# Mutating a nanobody against a sugar ABC transporter substrate-binding protein

The target is a sugar ABC transporter substrate-binding protein from Actinomycetes.

Target sequence: MMRDAVFLPLTMEAAGNCTSGLRHKAEAANRAAADCWTALVGDCDTTSRRTLILTLHDLSEATAGTVQYRRVAEAEALIDEAVREGDGEEFAEALVGYDLAVATVLSRLRSQSA

Starting nanobody, numbered sequentially rather than by an antibody scheme: QWQLVESGGGLVQAGGSLRLSCTASGFTLSNYLTGWYRQTAGNEREWVAFIPKSGLTIYADSVEGRFTISRDNAKNTVYLQMNSLKPEDTAVYYCAARRKIPGGRIHESYWGQGTPVTVSS

Computed backbone of the complex, before any changes:
Amino acid sequence: MMRDAVFLPLTMEAAGNCTSGLRHKAEAANRAAADCWTALVGDCDTTSRRTLILTLHDLSEATAGTVQYRRVAEAEALIDEAVREGDGEEFAEALVGYDLAVATVLSRLRSQSA
Amino acid sequence: QWQLVESGGGLVQAGGSLRLSCTASGFTLSNYLTGWYRQTAGNEREWVAFIPKSGLTIYADSVEGRFTISRDNAKNTVYLQMNSLKPEDTAVYYCAARRKIPGGRIHESYWGQGTPVTVSS
């Protein structure tokens, strides 16, 4: 059972019946986002930023070769910028955009595989 | 000039409910990332729930599904509805409003005085 704050609800749902690798990647990215959020709102060092960027990029690779890939990459950059600037409002908004873009791709992959 | 005032805390039995309120004066709450923290004796404050300007609600794992944050912009007030309370929820609850100051990494932050909540077993 997942115990982290939820930043990627659509993606985790879409990945839930995909490969165990994709599910693991989505859960890892969500955990890293929750850690960054905790640091952002606690005025603590964002040691989780590197982990978040790596896990998001790893997850984003599932969208390579699709029309959504550019949107996913743009959302990644916005998330990174929000963390670097300490901007919790921007962080939350960028994660919503990322989640929707990735989940759209993963839902289509599930449909084609079923 | 500015003020955040919490209310609604108290003593409640486990399984019960409380509704906390936080009303701002001197500034417009909806221009800020608004949320709740809590602090037990001898520990650091931990965040509980936030409602960004966009309205997307964010909850700590320990309260997800039991607490609901909401905002009434006309009353300049944010609420925390706390259901299915557990002894572990015993803490002083603080309201906070934060925003990034343009051109820097400094946040403008306002804090309430805290409202104590005790959940008996």

Every structure and outcome here is a computed prediction, and none rests on a binding measurement.

## CDR2 and CDR3 around target W37, V41 and E89

Candidate 1 makes F50Q+R105Q in the binder. F50 in CDR2 rests against target W37 and V41, while R105 in CDR3 only grazes target E85. The pair is predicted to be strongly deleterious, so the starting design stays the baseline. No reliable binding geometry emerges. A polar amide is probably a poor substitute for a phenyl ring on this hydrophobic patch, though R105Q may contribute.

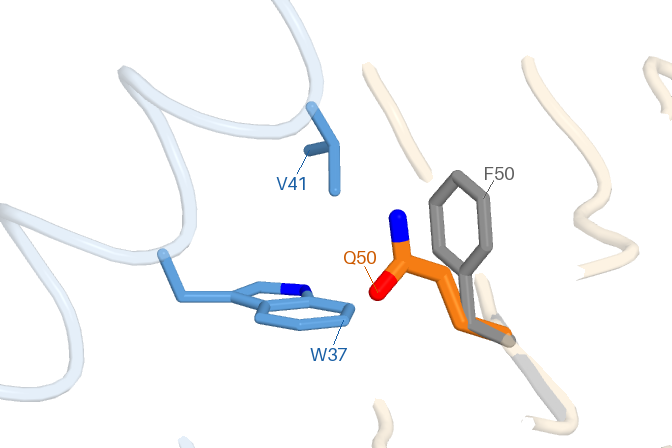
F50Q near target W37 and V41, with the candidate overlaid on the baseline pose, the old side chain gray, the new one orange and target residues blue. The close-ups each come from a single predicted structure, whose polar contacts are dashed; the text goes by what most predictions agree on, which may be fewer bonds.

Candidate 2 is P52I+R98H+H107Y. P52 touches target A92, and H107 hydrogen-bonds to the backbone of target G86. R98 lies against target V41, hydrogen-bonds to its backbone and forms a salt bridge with target D43. This set is predicted to be deleterious. The new contacts are uncertain, but histidine, shorter than arginine and mostly uncharged, would likely give up the salt bridge.

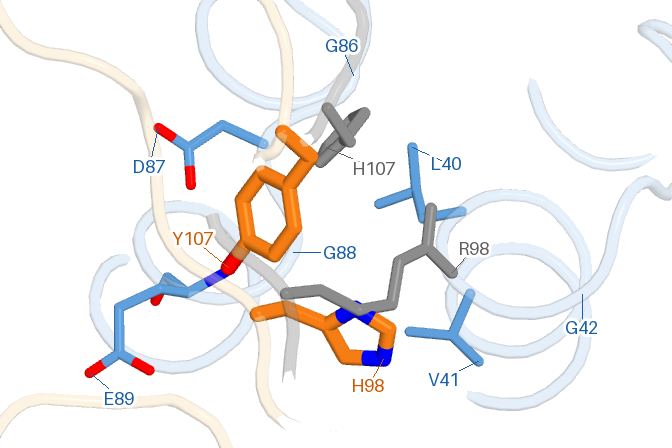
H107Y and R98H beside target L40 to G42 and G86 to E89.

Candidate 3, P52L+K53R, changes adjacent CDR2 residues. P52 sits against target A92, while K53 leans on target E89 and makes a backbone hydrogen bond to it. The combination is predicted to be strongly beneficial and becomes the baseline.

L52 now contacts target E89 and E93, and R53 keeps the lysine's interactions while adding a salt bridge to E89. Binder S54 gains a hydrogen bond to target E93, although binder L33 and H107 lose their packing against target G88 and G86, respectively. A closer fit of CDR2 to this acidic helix plausibly explains the gain, but neither mutation can be credited alone.

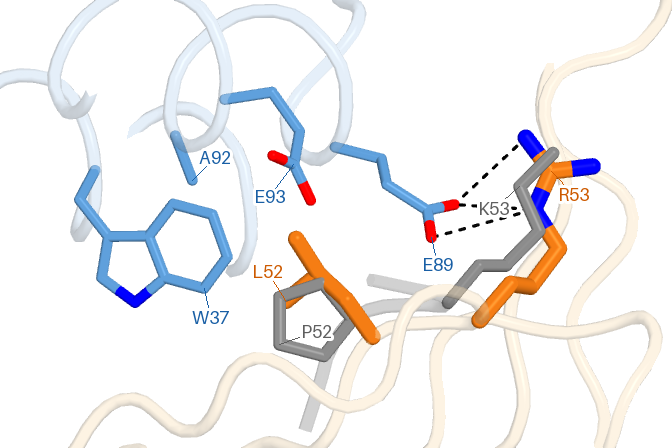
P52L and K53R with target W37, E89, A92 and E93.

Candidate 4 introduces F50L+L56N. F50 covers target W37 and V41, and L56 meets target A92 and V96. The predicted effect is strongly deleterious. The binder cannot be placed with confidence. Shrinking one hydrophobic side chain and making the other polar probably leaves the target's nonpolar surface poorly covered.

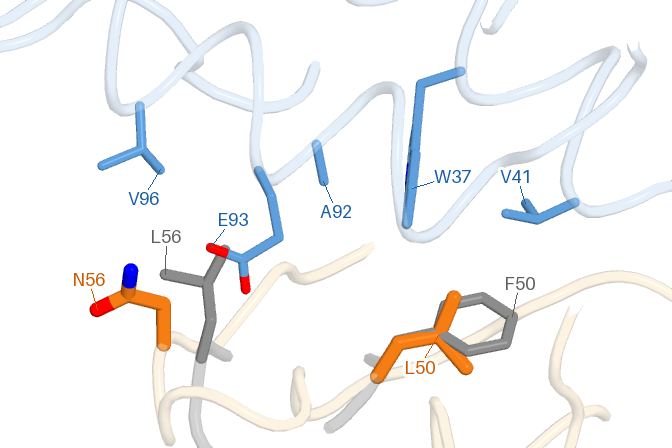
F50L and L56N among target W37, V41, A92, E93 and V96.

In candidate 5, L52V+R53E replaces the leucine touching target E89 and E93 and the arginine paired with E89. It is predicted to be deleterious. V52 reaches only E89, and E53 keeps the backbone hydrogen bond but sets a negative charge beside that glutamate. Binder R105 also loses a salt bridge to target D45. Charge repulsion and reduced packing are the likely costs.

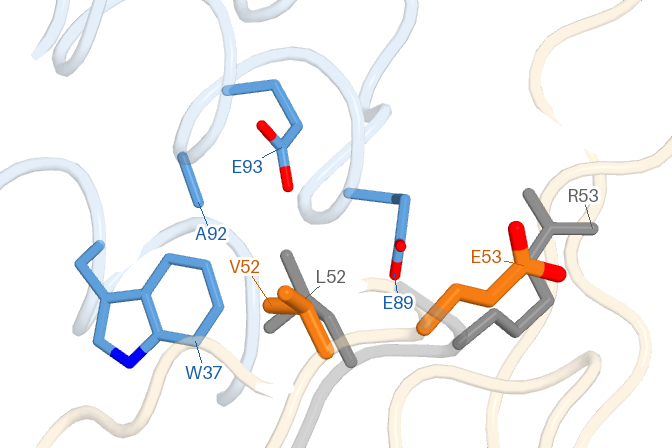
L52V and R53E with target W37, E89, A92 and E93.

Candidate 6, F50M+L52N, alters the ring over target W37 and V41 and the leucine beside target E89 and E93. Together these are predicted to be strongly deleterious, and no dependable pose results. Methionine is hydrophobic but lacks a flat, rigid face, while asparagine offers less nonpolar surface than leucine, so either could loosen the fit.

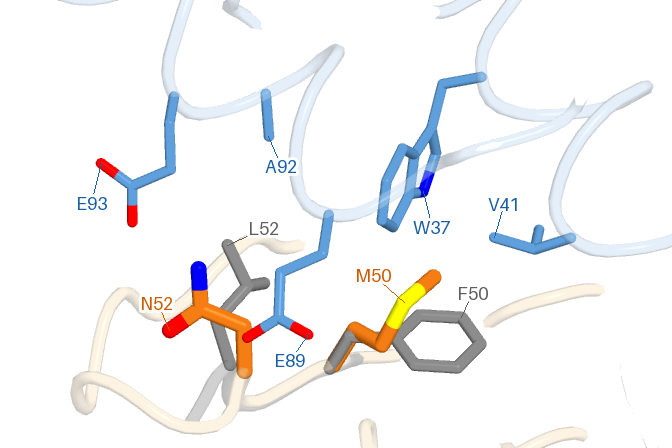
L52N and F50M overlaid on the baseline pose, near target W37, V41, E89 and E93.

## The target's acidic loops and neighboring helices

Candidate 7 makes R98Y+K100Y+H107L in CDR3. R98 engages target V41 and D43, K100 lies along target E85 and D87, and H107 hydrogen-bonds to the backbone of target G86. The prediction is strongly deleterious, with the complex left unresolved. Removing positive charges that face acidic loops is a plausible cause, and a leucine side chain cannot hydrogen-bond.

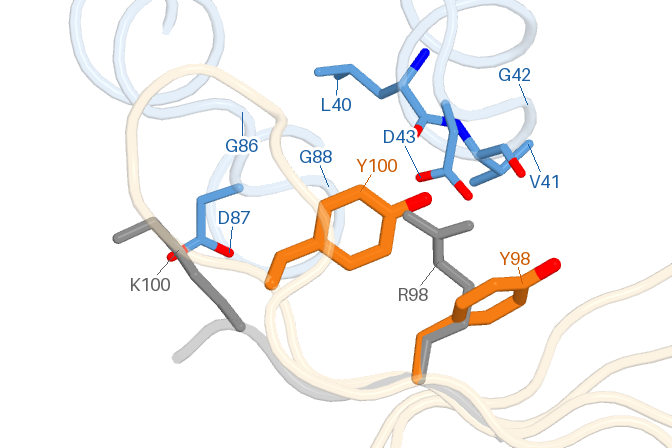
K100Y and R98Y superimposed on the baseline pose, beside target L40 to D43 and G86 to G88.

Candidate 8 is R53Y+I58Y. R53 pairs with target E89, and I58 nestles against target F7 and W37. These mutations are predicted to be strongly deleterious. With no trustworthy pose, the reasons are tentative: tyrosine cannot form the salt bridge at 53 and may be too bulky at 58.

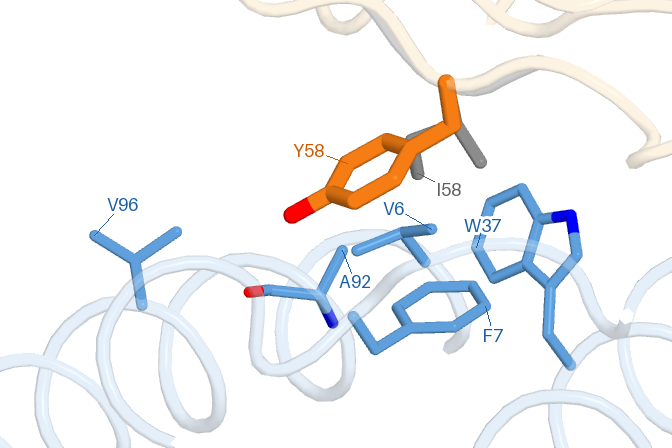
I58Y overlaid on the baseline pose, among target V6, F7, W37, A92 and V96.

Candidate 9 combines L52F+K100R+H107F. L52 contacts target E89 and E93, K100 contacts target E85 and D87, and H107 bonds to the backbone of target G86. A strongly deleterious effect is predicted, and the binder's placement is uncertain. Charge is essentially preserved, so crowding by larger side chains or loss of the histidine's hydrogen bond seems a likelier cause.

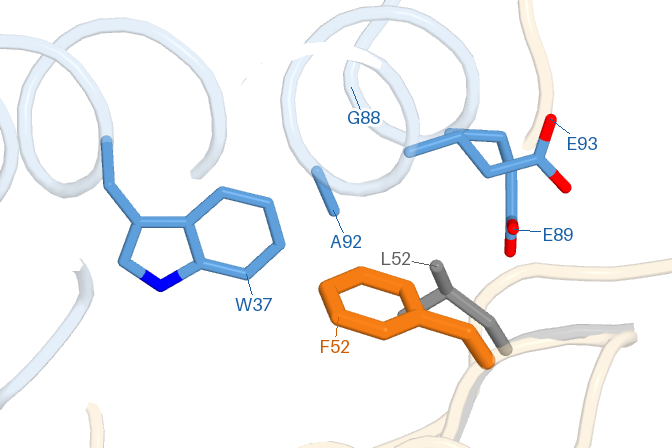
L52F beside target W37, G88, E89, A92 and E93.

Candidate 10 carries F50T+R53E+R98S. F50 lies over target W37 and V41, while R53 and R98 form salt bridges with target E89 and D43, respectively. The set is predicted to be strongly deleterious. No new contacts can be assigned reliably. Losing the aromatic ring and both arginines probably undermines packing and charge pairing at once.

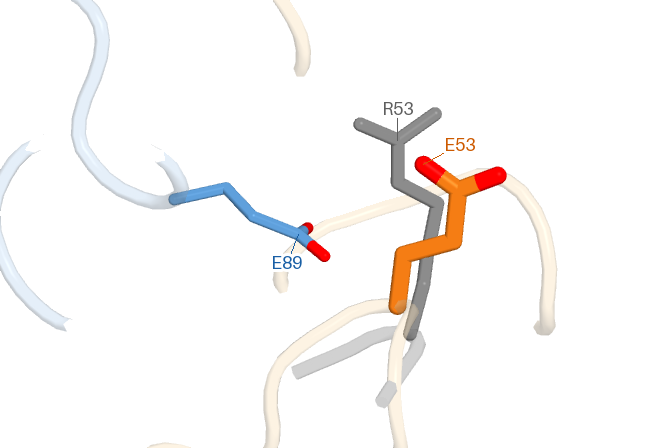
R53E next to target E89.

## CDR3 and CDR1 along target E85 to E89

Candidate 11 is I58L+G104T+R105K. I58 touches target F7 and W37, and G104 just brushes target E85. In this baseline, R105 forms a salt bridge with target D45, hydrogen-bonds to the backbone of target V83 and R84, and rests on target G86. The candidate is predicted to be deleterious.

L58 keeps the same partners, T104 makes no lasting contact, and K105 only lies against target E85. Binder Y37 gains packing against target V41. The lost arginine network could matter, but so could the altered branching at 58 or the loss of glycine's flexibility.

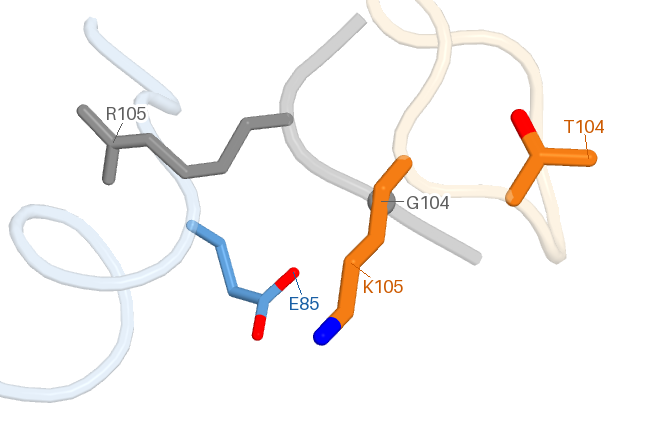
R105K and G104T near target E85, with the baseline binder overlaid on the candidate's pose.

Candidate 12 is L33Y+R105K+H107Q. L33 in CDR1 touches target W37, R105 engages target D45, V83, R84 and G86, and H107 hydrogen-bonds to the backbone of G86. Predicted to be beneficial, all three mutations pass into the baseline.

Y33 lies against target E89, K105 meets target E85, and Q107 preserves the bond to G86. Binder R98 loses its hydrogen bond to target V41. The contacts do not clearly explain the gain, though the tyrosine may help enclose E89. Since R105K also appears in candidate 11, giving up the arginine network evidently does not settle the outcome by itself.

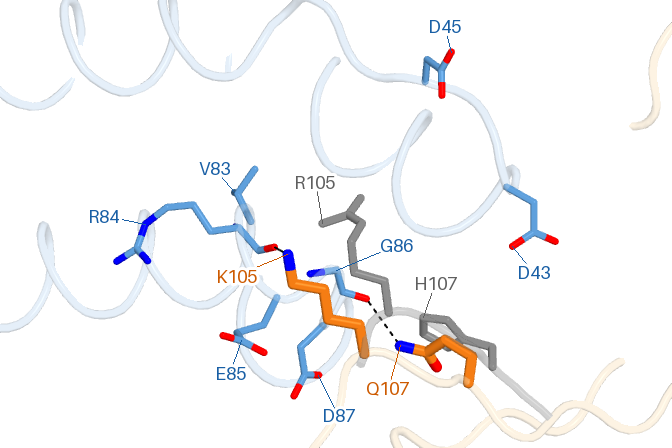
R105K and H107Q with target D43, D45 and V83 to D87.

## CDR2 and its neighbors, from target E93 to F7

Candidate 13 makes L52F+R53K+K105R. L52 sits against target E89 and E93, R53 pairs with E89, and K105 touches target E85. The result is predicted to be strongly deleterious, without a credible pose. Both basic residues revert to their starting identities, and L52F recurs from candidate 9. An oversized ring at 52 is therefore a reasonable suspect, although lysine at 53 may also forfeit the salt bridge.

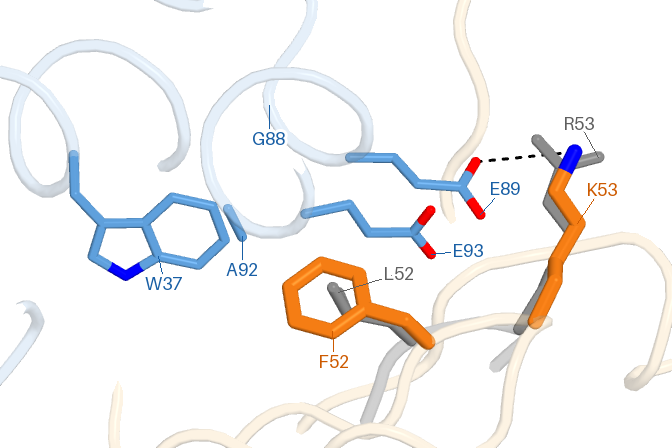
L52F and R53K among target W37, G88, E89, A92 and E93.

Candidate 14 brings R53S+S54D+K100R. R53 and K100 form salt bridges with target E89 and E85, respectively, and S54 hydrogen-bonds to target E93. This trio is predicted to be strongly deleterious. The modelled arrangement is unreliable, but removing a positive charge from CDR2 and adding a negative one should suit the acidic helix poorly.

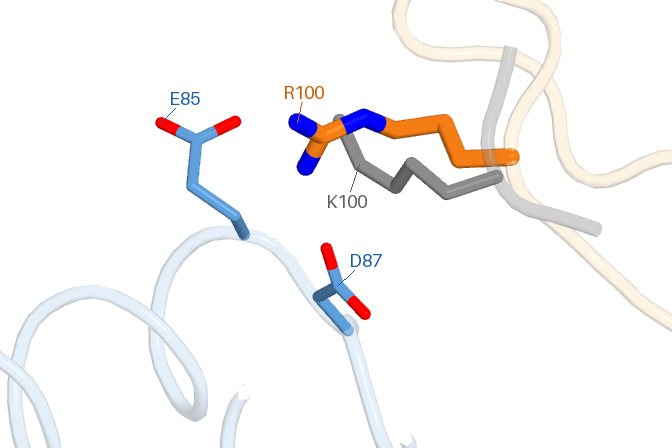
K100R overlaid on the baseline pose, beside target E85 and D87.

In candidate 15, the mutations are I58L+K105R+Q107F. I58 contacts target F7 and W37, K105 contacts target E85, and Q107 bonds to the backbone of target G86. Their joint effect is predicted to be strongly deleterious.

L58 retains its partners, R105 touches target E85 and G86, and binder R98 regains its bond to target V41. F107 lies against target G86 and D87 without the hydrogen bond. A nonpolar ring on this polar loop may be costly, as may the altered shape at 58.

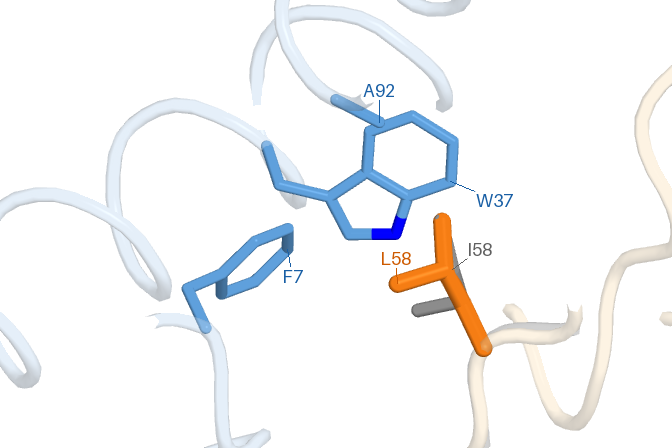
I58L with target F7, W37 and A92.

Candidate 16, Y33K+I58L, replaces the tyrosine against target E89 and the isoleucine against target F7 and W37. It is predicted to be strongly deleterious and yields no well-defined complex. Lysine might seem suited to a nearby glutamate, but position 33 may need packing more than charge. I58L, shared with candidates 11 and 15, could also be responsible.

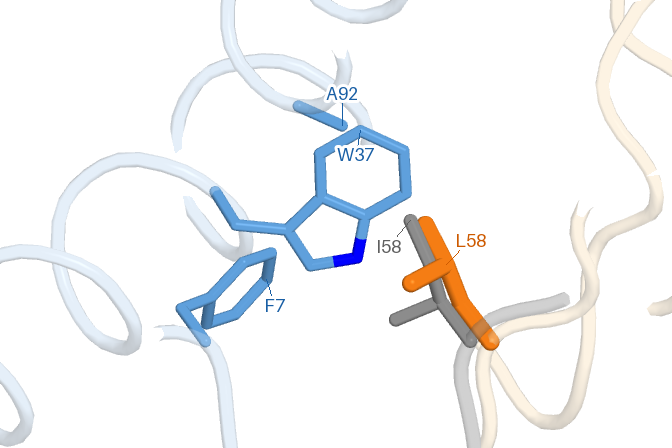
I58L superimposed on the baseline pose, near target F7, W37 and A92.

Candidate 17 is S54D+Y59F. S54 hydrogen-bonds to target E93, while Y59 only skims target A5. The pair is predicted to be strongly deleterious. F59 remains marginal, whereas D54 trades the hydrogen bond for a negative charge close to E93. Binder L52 loses contact with that glutamate, although binder R98 recovers its bond to target V41. Repulsion at 54 is the likeliest explanation and would also fit candidate 14.

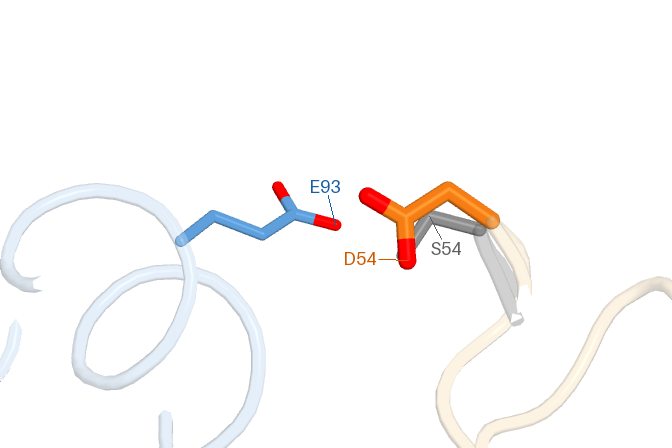
S54D next to target E93.

Candidate 18 makes R53Y+K100Y. R53 pairs with target E89, and K100 lies along target E85 and D87, forming a salt bridge with E85. The predicted outcome is strongly deleterious. Where the tyrosines sit is uncertain, but uncharged rings presumably cannot replace basic side chains on this acidic surface.

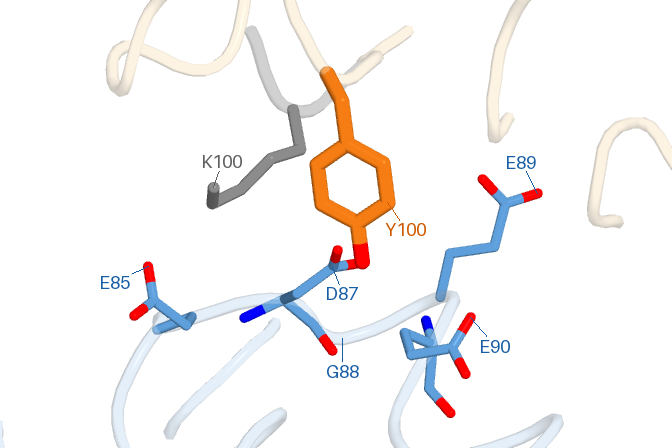
K100Y beside target E85 and D87 to E90.

## What the target wants from a binder

The best design is candidate 12, which carries L33Y+P52L+K53R+R105K+H107Q. Relative to the start, these mutations are together predicted to be strongly beneficial, and the interface is modelled with confidence.

Final sequence: QWQLVESGGGLVQAGGSLRLSCTASGFTLSNYYTGWYRQTAGNEREWVAFILRSGLTIYADSVEGRFTISRDNAKNTVYLQMNSLKPEDTAVYYCAARRKIPGGKIQESYWGQGTPVTVSS

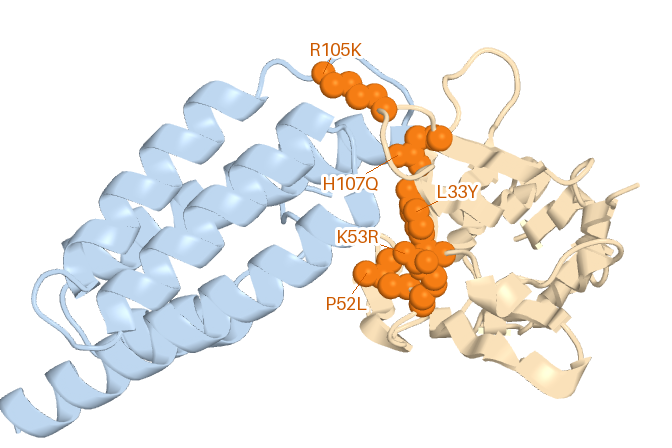
The whole final complex, with the target pale blue, the binder pale orange and the side chains that differ from the start as orange spheres.

The predictions favor hydrophobic cover around target W37 and V41. Binder W47 and F50 contact both, I58 meets target F7 and W37, and L56 extends to target A92 and V96. The binder's framework, never mutated here, adds hydrogen bonds from Y37 to the backbone of target V41 and from W47 to target T38, while its D61 touches target R3 and D4.

On the adjoining acidic surface, they favor basic side chains: binder R53, R98 and K100 pair with target E89, D43 and E85, respectively, and binder K105 also lies by E85. Binder Y33 and L52 supply packing around target E89. Uncharged hydrogen-bonding side chains suit binder position 54, facing target E93, and position 107, facing the backbone of target G86.

The predictions disfavor acidic residues at binder positions 53 and 54, loss of positive charge at 53, 98 or 100, and loss of the ring at 50. Phenylalanine at 52 or 107, and even the conservative I58L and K100R, appear only in candidates predicted to be deleterious. Because every candidate carries several mutations, these preferences for single positions remain inferences.